# Designing a minibinder for a Haloterrigena DUF7344 protein

The target was a DUF7344 domain-containing protein from Haloterrigena.

Target sequence: MTECPIVNRNDVEVCSCTAGNVLRLLSNARRRTVVSVLERSERDSMDVDRLVSTLADEHTDMSAETWKMELHHRHLPALEDGDVIEYDSRSGTVRYYRCKLIADVLAAVEANCSRR

Starting binder: PNFSYEEVVEIFRYLARLDGEFYPEDELFSEENLRAFRIMLEVVARHDPEDFERFMREVRRRLRQ

Predicted complex (target, then binder):
């Protein structure tokens, strides 16, 4: 599990695993879904096209086109601004920087959402 | 680690202003999302209490404006 600080693609040390950053980024349910897919991946990098198809397959209430649009206009920019991902538009690849706090938050939300 | 409903809503409104002008307000403030957010607060507060206290101090400072 990668912890702070991390070294980003510009060789700058950053720490994304703070209360304020995590709470801001994960306050949106659809963004939590996006990050959950990244967290479950065995690799740190994922093609955006694969991310879109995974989201659409698991959440059939939204089309792949809608997911792709929201990813590019909302989620990827927000996650990159928070230093959780790096998006390479040339390769279409998302690099995910793992953070224990994010993993723990997502796991807790998922466990409690199934309770009645 | 217990947060009143009013505290949860106040923190959430602060964060929504930072991020969320482009999201439907009824989606952000749904009962399900607010419940998820309460869970997130509890996890974050336990993870690093000093960092969480700094965050809460900033939230309270900004809400006074």
């Amino acid at each position: 599990m990668t912890e702070c600080p991390i070294v980003n693609r510009n060789d700058v040390e950053v720490c994304s695993c703070t209360a304020g950053n995590v709470l801001r980024l994960l306050s949106n349910a659809r963004r939590r879904t996006v990050v959950s897919v990244l967290e479950r991946s065995e690799r740190d990098s994922m093609d955006v096209d694969r991310l879109v198809s995974t989201l659409a397959d698991e959440h059939t209430d939204m089309s792949a086109e809608t997911w792709k649009m929201e990813l590019h206009h909302r989620h990827l920019p927000a996650l990159e601004d928070g230093d959780v991902i790096e998006y390479d538009s040339r390769s279409g690849t998302v690099r995910y920087y793992r953070c224990k706090l994010i993993a723990d938050v997502l796991a807790a939300v998922e466990a409690n959402c199934s309770r009645r | 680690p217990n947060f009143s409903y009013e505290e949860v809503v106040e923190i959430f409104r602060y964060l929504a202003r930072l991020d969320g002008e482009f999201y439907p307000e009824d989606e952000l403030f749904s009962e399900e999302n607010l419940r998820a957010f309460r869970i997130m607060l509890e996890v974050v507060a336990r993870h690093d209490p000093e960092d969480f206290e700094r965050f809460m101090r900033e939230v309270r400072r900004r809400l006074r404006q």

Every structure and binding outcome here was predicted by computer, and none was measured in an experiment.

Step 1. The binder received N33K and F52W. N33 had hydrogen-bonded to the target's R32 and S27 backbone, while F52 had grazed target A19 and L23. The pair ranked about level with the starting design, which remained the running best. W52 packed on target A19, but K33 found no steady partner. Either the N33 bonds were worth little, or gains elsewhere offset them.

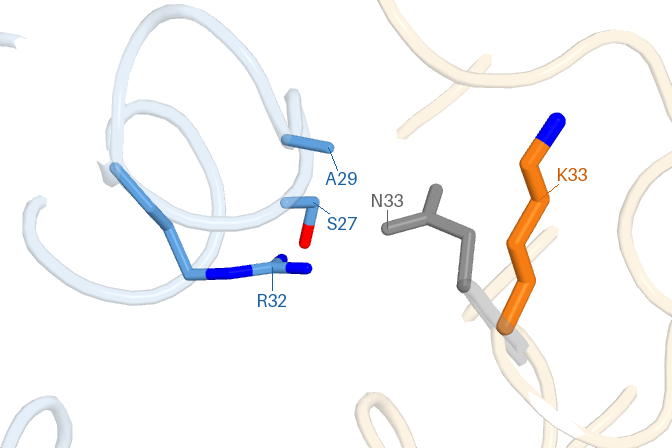
N33K near target S27, A29 and R32, with the old side chain gray, the new one orange and target residues blue. These views use one predicted model apiece and draw its polar contacts as dashes; the text follows the consensus of the predictions, so the two can differ.

Step 2. L15G removed a side chain lying against target L23 and R24, and D51E lengthened one that touched target T18 and hydrogen-bonded to the A19 backbone. The substitutions were predicted to weaken binding and were dropped. E51 kept both contacts, whereas G15 hardly reached the target. Glycine was the likelier cause, since it gives up hydrophobic packing and tends to destabilize helices.

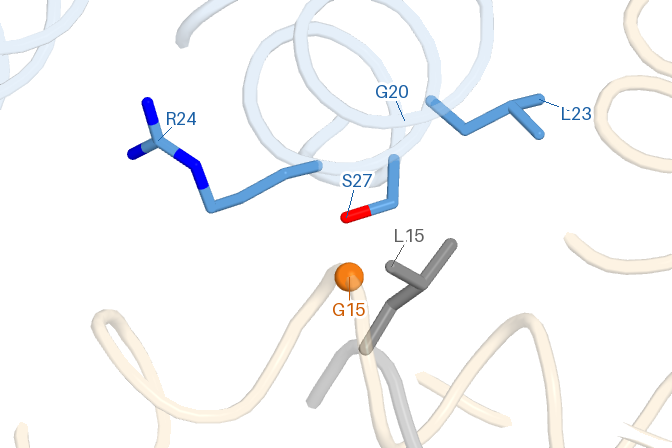
L15G beside target G20, L23, R24 and S27.

Step 3. Next came D19G and P24D. The binder's D19 had formed a salt bridge with target R31, and its loop residue P24 had no lasting contact. The pair was predicted to be harmless but brought no gain, so it was set aside. G19 only brushed target R24, and D24 stayed unengaged, suggesting that this salt bridge was dispensable.

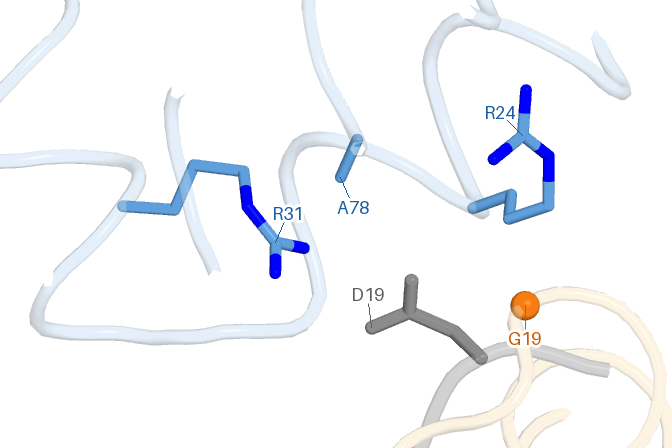
D19G with target R24, R31 and A78.

Step 4. F22E and Y23W altered the same binder loop. F22 had a backbone hydrogen bond to target R74, while Y23 rested on target N28 and R74 and bonded to R31. Predicted binding was essentially unchanged, and the running best stood. W23 spread across target N28, R30, R74 and H75, but both hydrogen bonds disappeared. Broader packing may have just compensated for them.

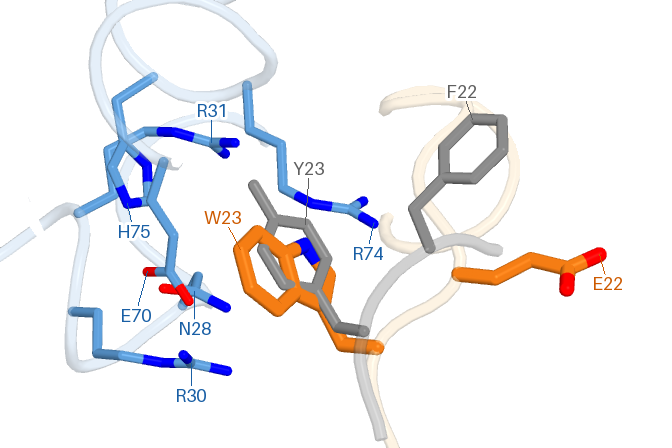
Y23W and F22E among target N28, R30, R31, E70, R74 and H75.

Step 5. N33M replaced the binder's hydrogen-bonding partner for target S27 and R32, and L41V shortened a side chain touching target L23. The variant scored about even with the running best and was not adopted. M33 made no stable contact, while V41 still reached L23. Again, the N33 bonds appeared to be optional.

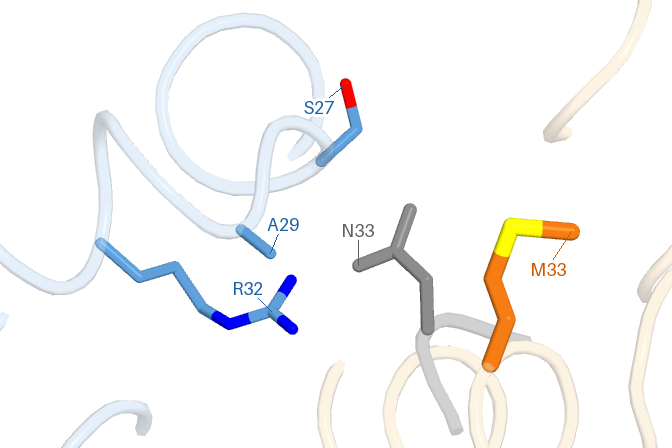
N33M next to target S27, A29 and R32.

Step 6. M40L and L41T changed neighbors in the binder's third helix. M40 had contacted target L23, L26, V105 and V109, and L41 had also touched L23. This design ranked lower and was discarded. L40 no longer reached target V109, and T41 met L23 with a more polar side chain. Either could have been a poorer match for this hydrophobic patch.

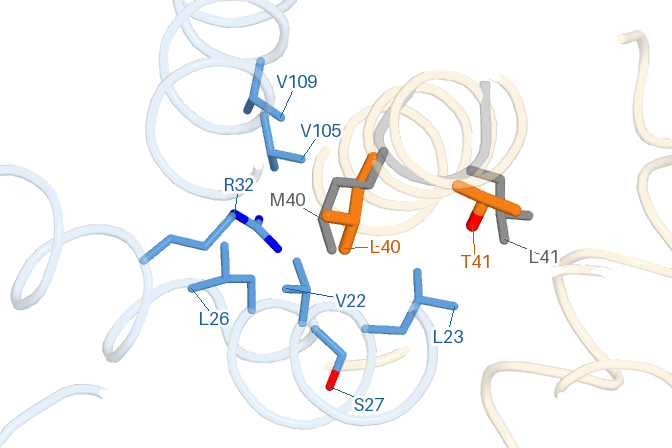
M40L and L41T facing target L23, L26, V105 and V109.

Step 7. This step combined A36P, where alanine touched target V109, with F55W, where phenylalanine covered target A19, G20 and L23. The pair was predicted to strengthen binding and became the running best. P36 reached target C113 as well as V109, and W55 lay over G20 and L23. Binder M40 and F52 gained contacts with target R32 and A19, respectively, although N33 lost its hydrogen bonds. Glycine leaves room on a helix surface, so a larger ring over target G20 plausibly helped, but neither substitution was tested alone.

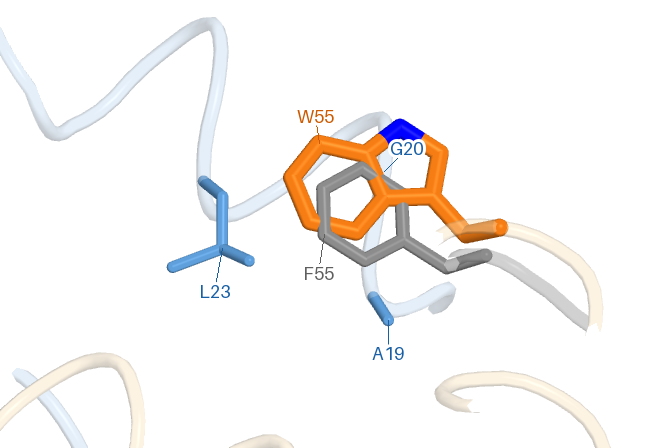
F55W beside target A19, G20 and L23.

Step 8. L34I and H47R were tried on the new running best. L34 had no persistent target contact, and H47 leaned on target L101. The ranking hardly moved, and neither was kept. I34 remained unengaged, while R47 retained L101 and added a salt bridge to target D104. Such bridges compete with water, which may explain the lack of benefit.

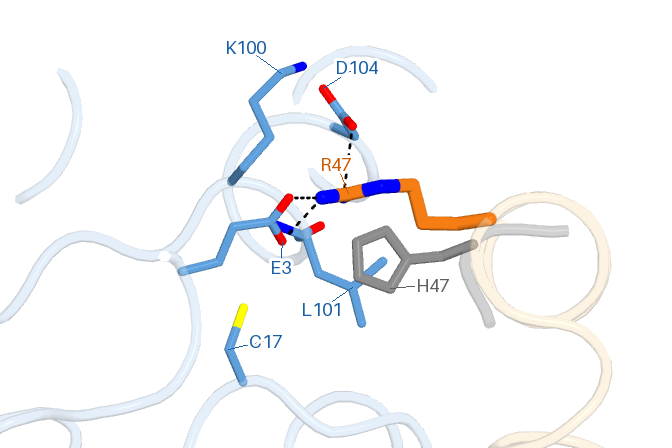
H47R with target E3, C17, K100, L101 and D104.

Step 9. D19T was paired with W55N. By now, the binder's D19 made polar contacts with target N28, R31 and R74, and W55 covered target G20 and L23. The result was far less likely to bind, by the model, and was rejected. T19 traded those polar contacts for packing on target R24, and N55 only skimmed target A19 and G20. Losing the large aromatic surface was probably costly, though threonine may have contributed.

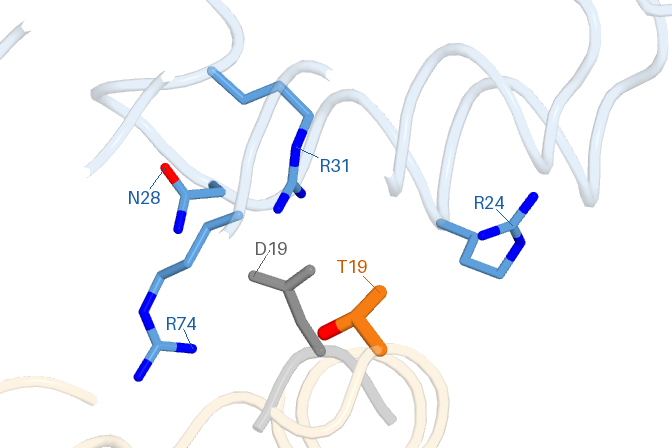
D19T near target R24, N28, R31 and R74.

Step 10. D19N replaced the same aspartate, with its links to target N28, R31 and R74, while P24M changed the unengaged loop proline. This variant scored above the running best and took its place. N19 hydrogen-bonded to both the backbone and side chain of target R24, and binder L18 packed against that arginine. Binder E21 moved its salt bridge from target R74 to R31. This rearranged network may explain the gain, although M24, which had no steady contact, could have influenced the loop's shape.

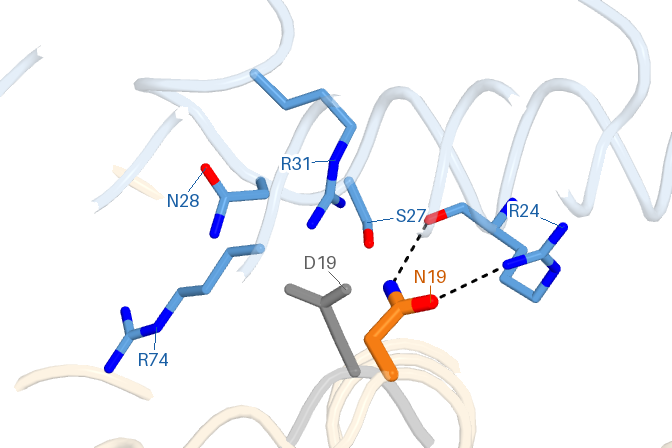
D19N near target R24, S27, N28, R31 and R74.

Step 11. Y23H and D51T followed. At this point Y23 only grazed target S27 and N28, and D51 hydrogen-bonded to the target's A19 backbone. The design ranked much lower and was dropped. Neither new residue held a contact, the binder shifted, and its first helix lost several interactions with target R24. Aspartate suits the exposed backbone NH groups at the start of a helix, where A19 sits, so D51 may have helped hold the binder in place.

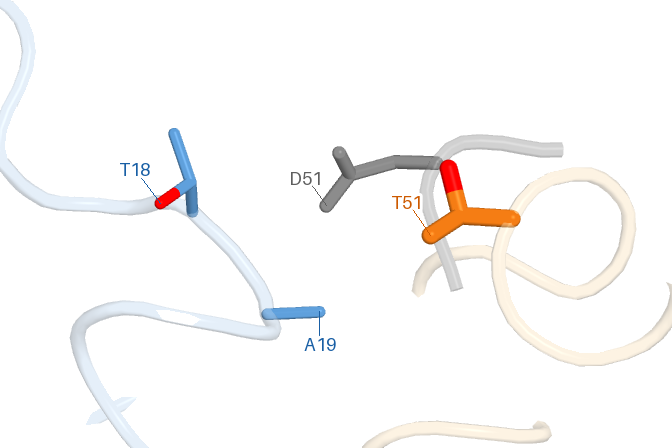
D51T next to target T18 and A19.

Step 12. L15Q changed the leucine against target L23 and R24, and I39H changed the isoleucine against target A108, V109 and N112. Together they were predicted to be harmful, and the running best stayed. Q15 kept its packing and bonded to the target's R24 backbone, but binder N19 lost its bond to that side chain. H39 retained only target N112. The new hydrogen bond apparently could not repay those losses.

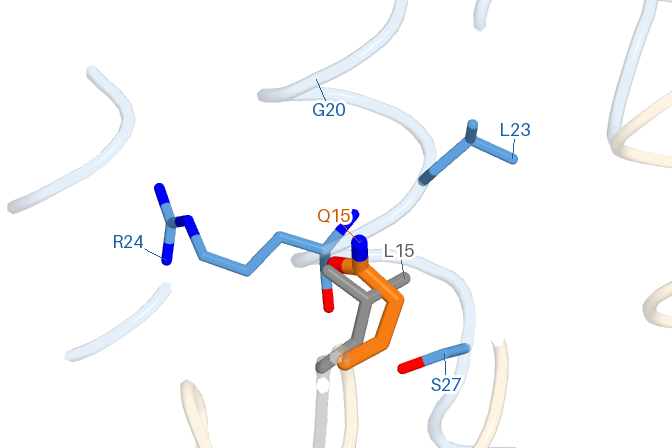
L15Q beside target G20, L23, R24 and S27.

Step 13. N19L replaced the asparagine bonded to target R24, and L41S replaced a leucine resting on target L23. The pair scored far below the running best and was discarded. L19 packed on R24 without hydrogen bonds, S41 scarcely reached L23, and binder L15 and M40 also lost hold of L23. Disrupting the polar network and the hydrophobic center together likely explained the large drop.

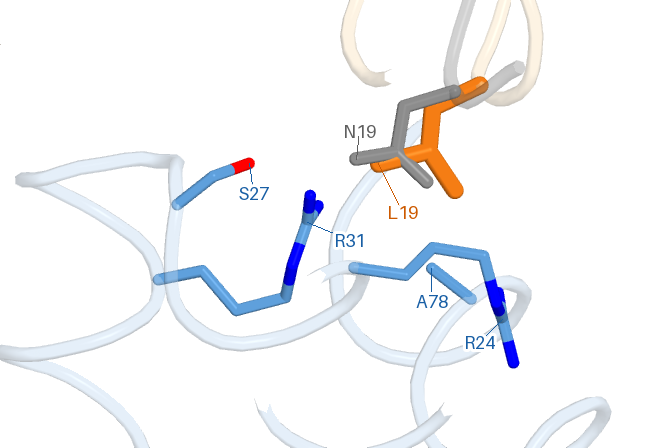
N19L with target R24, S27, R31 and A78.

Step 14. The substitutions were L18W, at a contact with target R24, and V43A, at a contact with target D104 and V105. They were predicted to weaken binding and were not retained. W18 still lay on R24, but binder N19 lost its bond to that side chain, and A43 touched only V105. The bulky ring may have disturbed the arginine, or alanine may have left a gap.

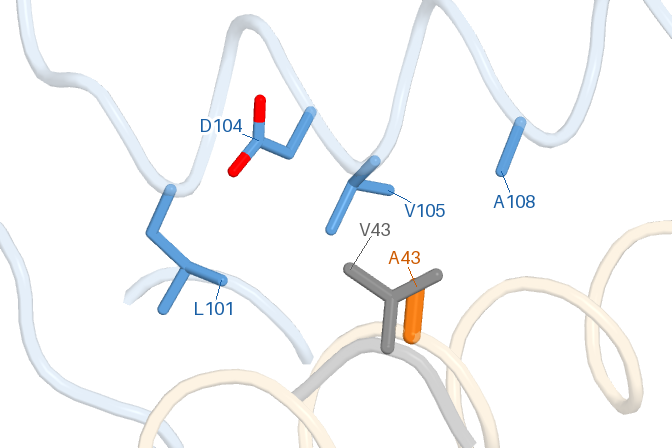
V43A facing target L101, D104, V105 and A108.

Step 15. D51N and F52H both involved target A19, whose backbone had bonded to D51 and against which F52 had packed. By the model, this variant was less likely to bind, so the running best held. N51 had no steady contact, and H52 made only a glancing one. Asparagine's neutral amide is probably a poorer partner for this helix end than a carboxylate, though the lost packing could also account for the result.

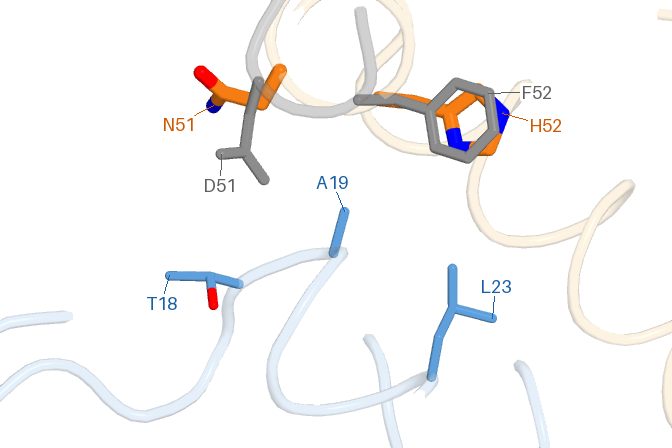
F52H and D51N near target T18, A19 and L23.

Step 16. L41V was combined with V44I. L41 had touched target L23, and V44 sat among target A19, L23 and L101. The design ranked lower and was set aside. V41 kept its contact, and I44 added target V22 and V105, so the contacts did not readily explain the decline. Because L41V was tolerated in step 5, crowding by isoleucine was a possibility, although that comparison involved a different background.

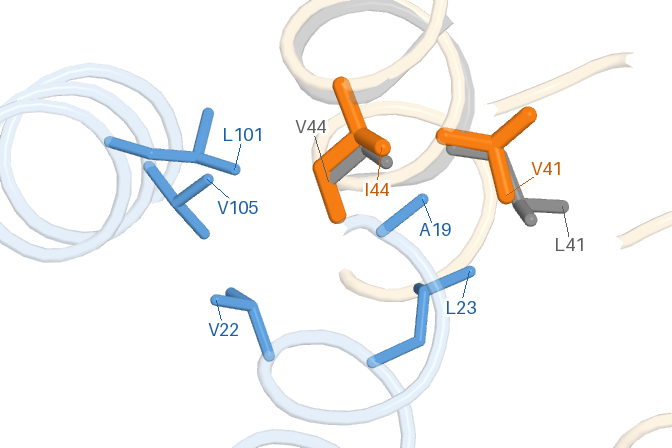
V44I and L41V among target A19, V22, L23, L101 and V105.

The best design overall came from step 10 and carried A36P, F55W, D19N and P24M. It ranked above the start, and its interface was predicted with confidence.

Final binder: PNFSYEEVVEIFRYLARLNGEFYMEDELFSEENLRPFRIMLEVVARHDPEDFERWMREVRRRLRQ

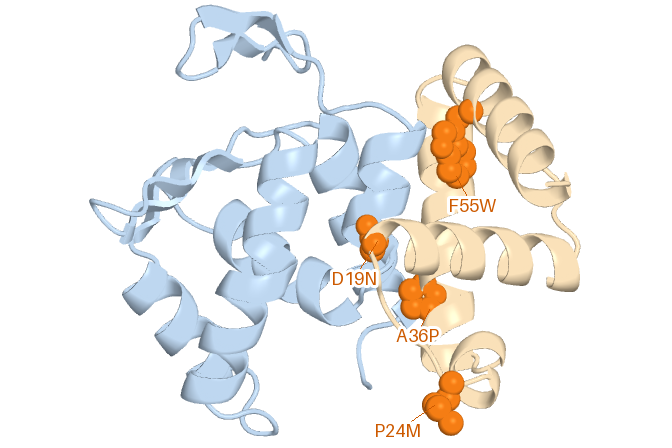
The final complex, with the target pale blue, the binder pale orange and side chains that differ from the start as orange spheres.

The predictions favored a hydrophobic binder face covering target L23 and the neighboring patch of L101, V105 and V109. The binder's third helix supplied much of it through P36, I39, M40, L41, V43 and V44, helped by L15 on the first helix. On the fourth helix, aromatic F52 and W55 covered target A19 and G20.

At the edges, the predictions favored well-placed polar groups: binder D51 against the target's A19 backbone, N19 against target R24, and E21 opposite target R31. Binder position 33 tolerated losing its hydrogen bonds, and an added salt bridge from position 47 brought no evident gain.

Because the substitutions came in pairs, these individual roles remain inferences. Taken together, the predictions argued against small or polar replacements at binder positions 15, 39, 41 and 55, against replacing D51, and against assuming that more bulk at position 44 would fit better.